# Mutating a nanobody against L-rhamnose mutarotase

The target, a Lentisphaera L-rhamnose mutarotase: MSEAIYGSTNPKESLDKDSVQRFGSMVELDLEKEAYYRELHANVWEGVQAKIHECNIRNYNIFVAPINGKKYLFSFFEYVGTDLEADMGKFPQDEETLRWWKETDPCQKRVEGTPDGEQWLGLERVFYQA

The starting nanobody: QVQLQESGGGLVQAGGSLRLSCAASGSNIDVFNMGWYRQAPGKQRELVAHSEPRYPPTYADSVKGRFTISRDNAKNTVYLQMNSLKPEDTAVYYCNAYPSQLPPVLFDYWGQGTQVTVSS

Folding the sequences together gives this model.
Amino acid sequence: MSEAIYGSTNPKESLDKDSVQRFGSMVELDLEKEAYYRELHANVWEGVQAKIHECNIRNYNIFVAPINGKKYLFSFFEYVGTDLEADMGKFPQDEETLRWWKETDPCQKRVEGTPDGEQWLGLERVFYQA
Amino acid sequence: QVQLQESGGGLVQAGGSLRLSCAASGSNIDVFNMGWYRQAPGKQRELVAHSEPRYPPTYADSVKGRFTISRDNAKNTVYLQMNSLKPEDTAVYYCNAYPSQLPPVLFDYWGQGTQVTVSS
Repeated sequence: MSEAIYGSTNPKESLDKDSVQRFGSMVELDLEKEAYYRELHANVWEGVQAKIHECNIRNYNIFVAPINGKKYLFSFFEYVGTDLEADMGKFPQDEETLRWWKETDPCQKRVEGTPDGEQWLGLERVFYQA
Repeated sequence: QVQLQESGGGLVQAGGSLRLSCAASGSNIDVFNMGWYRQAPGKQRELVAHSEPRYPPTYADSVKGRFTISRDNAKNTVYLQMNSLKPEDTAVYYCNAYPSQLPPVLFDYWGQGTQVTVSS
């Protein structure tokens, strides 16, 4: 069990001094569906983009890393709102988001260490500089 | 808004069987993780069975081999088949759902519960 080490460039607080929360996560990319995944994310549906913006998510990035014959997705985004639970609750009420998830979910495989019932493994931040 | 309605509870003798149903409305369960939880009087609510769209179901150790969770996406319904029932299975059983792309701690839906009573 690794223990977190906190300091001035790895603070314990989740809300950074600019009033933003920053989230990193990872999941495995199914190689048989990689081309479709890339097509989807090169041309994200307009309603999906609008919902992400409405939920106060900014600077949303998804990176692909090839590791030992597999590929992994690493995501990062900033949350700039004031009520994370309320904003996240808007996603499952949006029909276009549900249709989008029906397309993206099968392209992703849970990695070892992800809590039961979660798809993306939340990543521990160890360094932050504004 | 997603709503969940449980049914199929009742009184049954030890060794008997029941099938619980959880009908969903307001969305398609294809992209939802679904689970059955139970709460006996004076105890905390506990996970019984969990179904994810693309993964094998999981079960509490106390019910493995006796209970089976399943889905019927055409009817937008999740089932819990309970066999070889024991008095210790007596509880209110709740259906739970949340989108597979979101963690359950952030947002989920619960049904009203259905009573299962197993007599000795």

The target site combines a helical surface, from Leu84 to Pro106, with loop residues Arg110 and Asp116 to Gln119. Both chains are numbered sequentially, without an antibody numbering scheme. All structures and binding effects here are computed, not measured. Each variant is made from, and compared with, the best design so far, called the template.

## CDR1, CDR2 and nearby CDR3 positions

The binder's Val31 rests against target Trp101 and Lys102. Is V31Y predicted to bind more strongly or more weakly? More weakly. The variant has no reliable pose, perhaps because a ring is too bulky here.

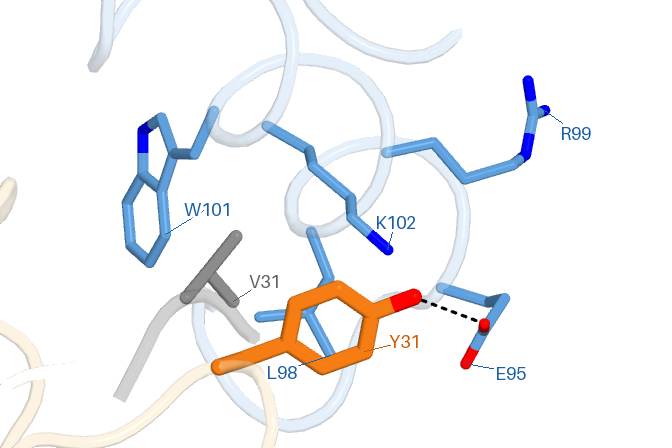
V31Y near target Leu98, Trp101 and Lys102, with the old side chain gray, the new one orange and target residues blue. In every panel, a dashed line is a polar contact in that particular model; the text goes by what most predictions agree on, which may be fewer bonds.

Y55E/S100L replaces a tyrosine that lies against target Arg110 and hydrogen-bonds to its backbone, and a serine that grazes target Asp105 and Gln119. Would it be expected to raise or lower binding? Lower it, most likely. The binding mode is uncertain, and either mutation could be responsible.

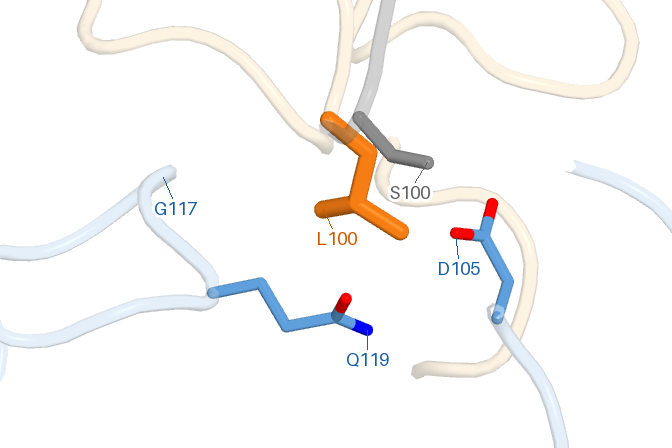
S100L beside target Asp105, Gly117 and Gln119.

N28G/Y55F removes an asparagine that brushes target Lys102, along with the hydroxyl of the tyrosine on Arg110. Is predicted binding enhanced? No, diminished. No dependable pose emerges. The hydroxyl may matter, but glycine could also loosen CDR1.

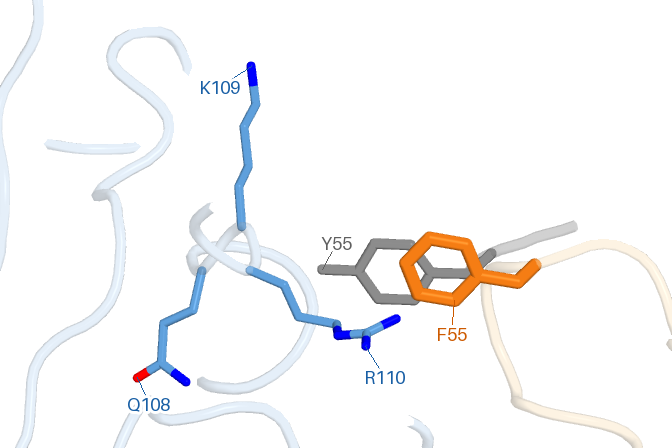
Y55F beside target Gln108, Lys109 and Arg110.

Binder Ser27 only skims target Leu98, while Tyr55 leans on Arg110. Does S27G/Y55L affect binding? It seems to: predicted binding weakens sharply, with no trustworthy pose. Leucine lacks a flat face for arginine to lie against, though the glycine may share the blame.

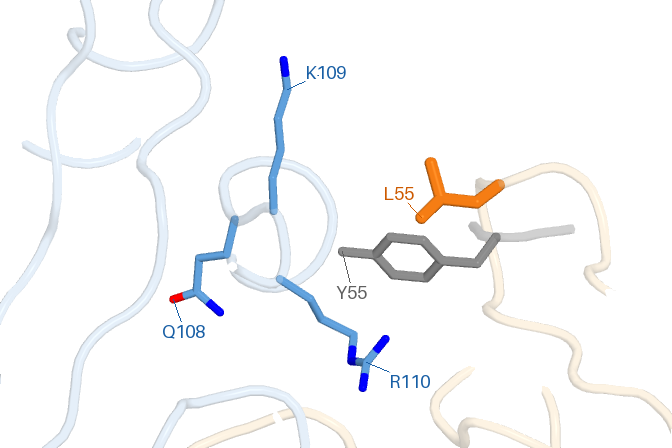
Y55L beside target Gln108, Lys109 and Arg110.

Binder Arg54 contacts target Asp105 and Pro106, salt-bridges to Asp105, and hydrogen-bonds to Gln119 and the backbones of Asp105 and Gln108. Ser100 makes only glancing contact. What verdict would you give R54M/S100R? Unfavourable; computed binding goes down. The pose is unresolved, but methionine cannot reproduce that polar network, and arginine may crowd position 100.

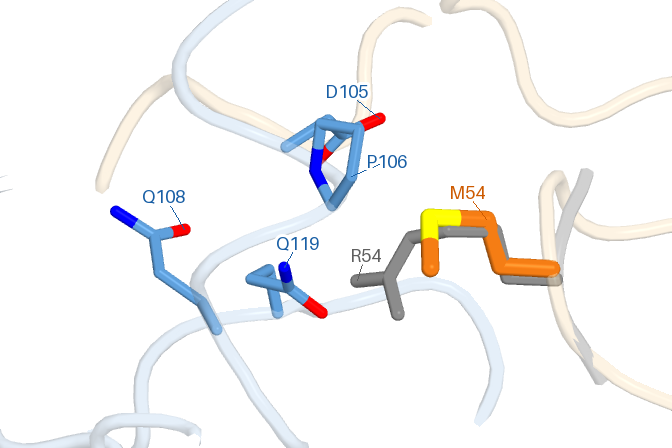
R54M among target Asp105, Pro106, Gln108 and Gln119.

Binder Asn28 lightly touches target Lys102, and Gln101 sits on target Trp101 while hydrogen-bonding to Asp105 and Gln108. Would N28D/Q101H make the modelled binding worse or better? Better, and it becomes the template. Asp28 forms a salt bridge with Lys102, and His101 keeps the Trp101 contact and the bond to Asp105. Binder Ser100 gains a backbone-to-backbone hydrogen bond with target Gln119, though Arg54 and Tyr98 lose bonds to the target backbone. Charge pairing and ring packing could both help.

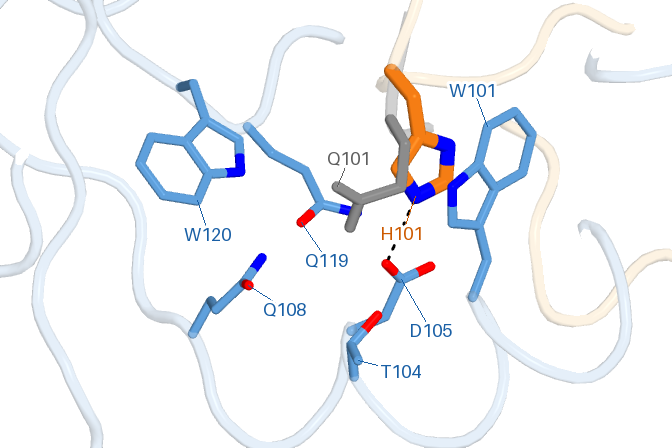
Q101H among target Trp101, Asp105, Gln108 and Gln119.

Binder Arg54 still contacts Pro106 and pairs with Asp105, while Ser100 now touches target Glu118 and bonds to Gln119. Is R54K/S100R predicted to bind more strongly or more weakly? Much more weakly, with no credible pose. Lysine may be a poor stand-in despite its charge, or arginine may not fit the serine's space.

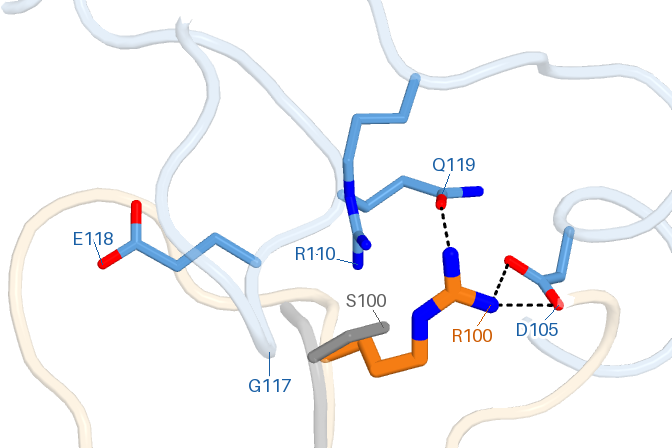
S100R near target Asp105, Glu118 and Gln119.

## CDR3 along the target's loop and helices

Binder Tyr98 lies against target Gly117. Would Y98R be expected to raise or lower binding? Lower it, most likely. Arg98 hydrogen-bonds to the backbone of Asp116 but gives up the Gly117 packing. Arg54 trades its salt bridge for hydrogen bonds, and Ser100 loses a bond to Gln119. The exposed backbone at glycine probably suits a flat ring.

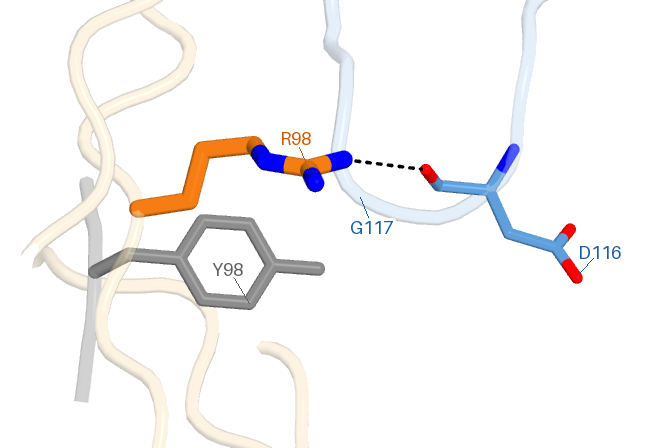
Y98R beside target Asp116 and Gly117.

Binder His101 touches target Trp101 and hydrogen-bonds to Asp105. Does H101K enhance predicted binding? No, it diminishes it. Lys101 stays on Trp101 and forms a salt bridge with Asp105, and CDR3 gains packing elsewhere, but Ser100 loses a bond to Gln119. The contacts do not readily explain the drop; confining a flexible, charged side chain may be costly.

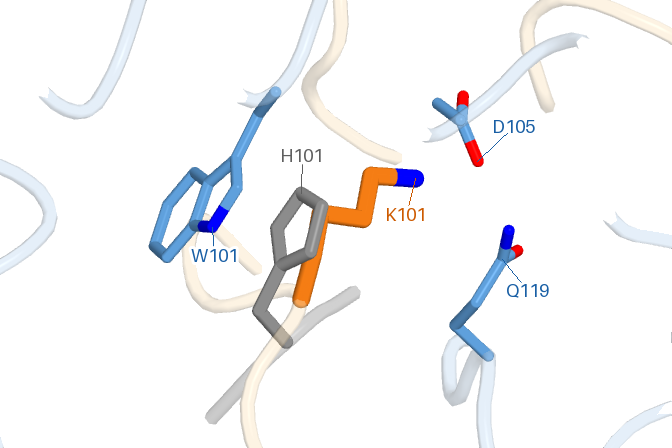
H101K beside target Trp101, Asp105 and Gln119.

Binder Gly26 just reaches target Leu98, and Tyr98 covers Gly117. Does G26R/Y98W affect predicted binding? It doesn't appear to, so the template stays. Arg26 only grazes target Glu95, while Trp98 packs against Gly117 and hydrogen-bonds to its backbone. Another aromatic seems acceptable here, although the two mutations could offset each other.

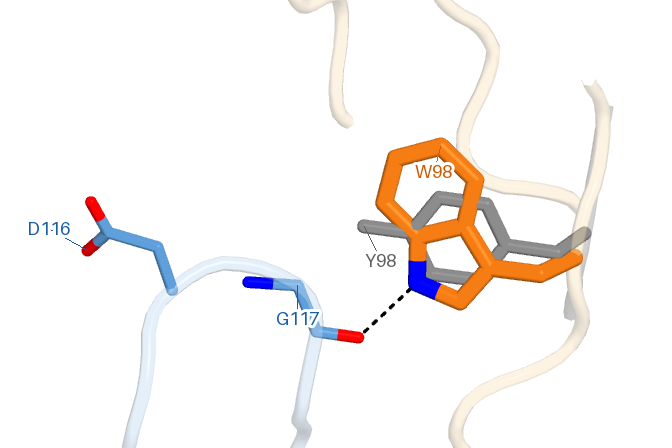
Y98W beside target Asp116 and Gly117.

Binder Leu102 nestles against target Met88, Phe91 and Pro92. What verdict would you give L102I? Favourable; computed binding goes up, and this is the new template. Ile102 keeps Met88 and Pro92 but leaves Phe91. Arg54 swaps its salt bridge for a bond to the Asp105 backbone, and binder Glu52 is no longer close to the like-charged target Asp116. That relief might help, but the contacts give no clear explanation.

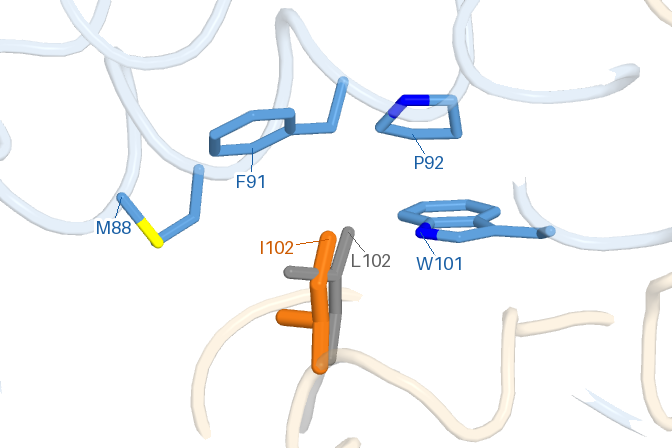
L102I among target Met88, Phe91, Pro92 and Trp101.

## Contacts around target Asp105, Arg110 and Trp101

Binder Arg54 lies on Asp105 and Pro106 and bonds to the Asp105 backbone, while Pro99 rests on target Pro92 and Trp101. Would R54L/P99S make the modelled binding worse or better? Far worse. Leu54 touches only Asp105, Ser99 has no stable target contact, and Ser100's bonds to Gln119 are disrupted. Losing arginine's reach and proline's packing and rigidity could each contribute.

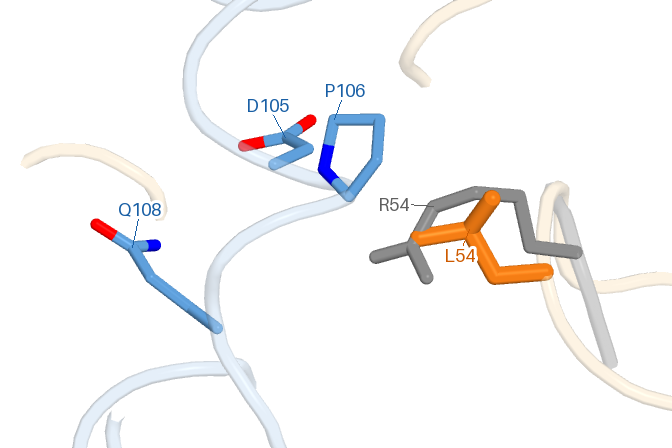
R54L beside target Asp105, Pro106 and Gln108.

V31F/R54G alters the valine on target Trp101 and Lys102 and the arginine on Asp105 and Pro106. Is predicted binding stronger or weaker? Much weaker, and no pose can be trusted. Phenylalanine may crowd position 31, as suspected for tyrosine, while glycine leaves position 54 without a side chain.

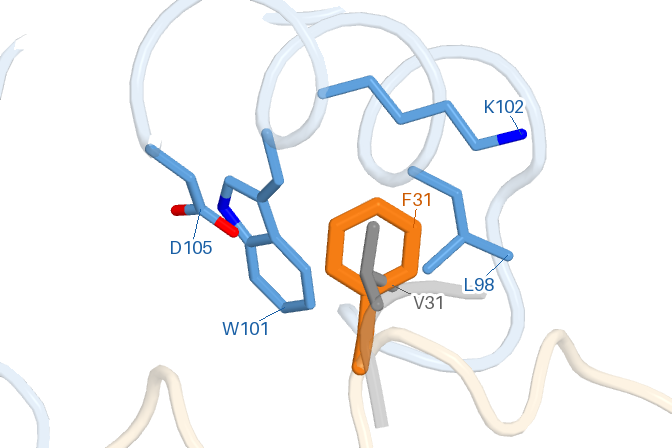
V31F near target Leu98, Trp101, Lys102 and Asp105.

Binder Tyr55 still lies against target Arg110. Would Y55D be expected to raise or lower binding? Lower it greatly, most likely. The pose is uncertain, but this lone mutation shows that the position matters in the predictions. An opposite charge apparently cannot replace tyrosine's broad contact with the arginine.

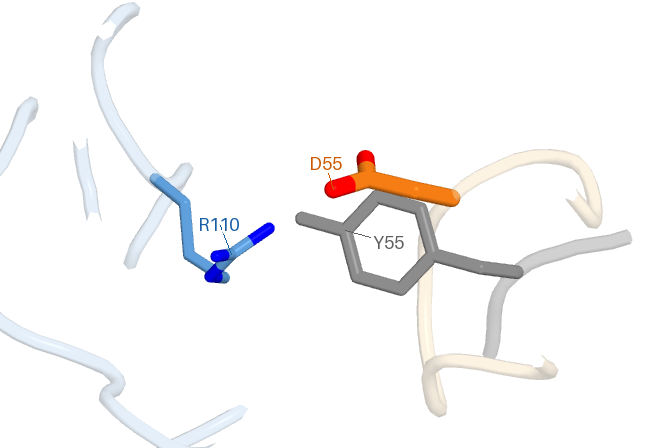
Y55D beside target Arg110.

Binder Ile102 touches target Met88 and Pro92, and Phe107 touches Gly89 and Pro92. Does I102F/F107L enhance predicted binding? Yes, and it becomes the template. Phe102 spans Met88, Phe91 and Trp101, while Leu107 keeps the Gly89 and Pro92 contacts. Binder Leu106 gains contact with target Glu85 and Met88, though Pro99 leaves Pro92 and Glu52 again nears Asp116. The pair probably fills this hydrophobic patch better, but neither mutation can be credited alone.

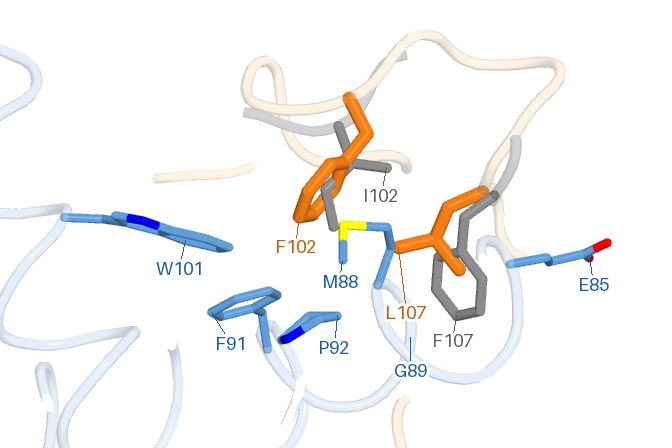
I102F/F107L against target Met88, Gly89, Phe91, Pro92 and Trp101.

## What this target wants

The best design overall carries N28D/Q101H/L102F/F107L: QVQLQESGGGLVQAGGSLRLSCAASGSDIDVFNMGWYRQAPGKQRELVAHSEPRYPPTYADSVKGRFTISRDNAKNTVYLQMNSLKPEDTAVYYCNAYPSHFPPVLLDYWGQGTQVTVSS

It is predicted to bind far better than the starting nanobody, with moderate confidence in its modelled interface.

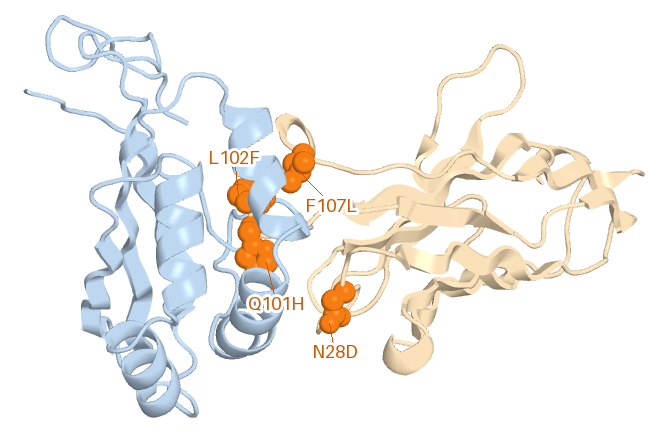
The final complex, with the target pale blue, the binder pale orange and side chains that differ from the start as orange spheres.

The predictions favor hydrophobic CDR3 side chains on the target's helices: Phe102 against Met88, Phe91 and Trp101, with Leu106 and Leu107 covering nearby residues from Leu84 to Pro92. They also favor histidine at binder position 101, by target Trp101 and Asp105, paired with aspartate at 28 facing Lys102. Position 31 appears to need a compact side chain such as valine.

Along the target's loops, they favor keeping Tyr55 on Arg110, an aromatic at 98 over Gly117, and a small serine at 100 bonding to Gln119. Binder Asn33 and Glu52, never varied, hydrogen-bond to the Gly117 backbone, and Glu52 pairs with Arg110. Arg54, on target Asp105 and Pro106, is worth retaining, as are Pro99 and Ser100, although all three were only changed alongside other mutations.

The predictions argue against rings at 31, acids at 55, arginine at 98 and lysine at 101. On this surface, a complementary charge seems a poor trade for a side chain that already fits.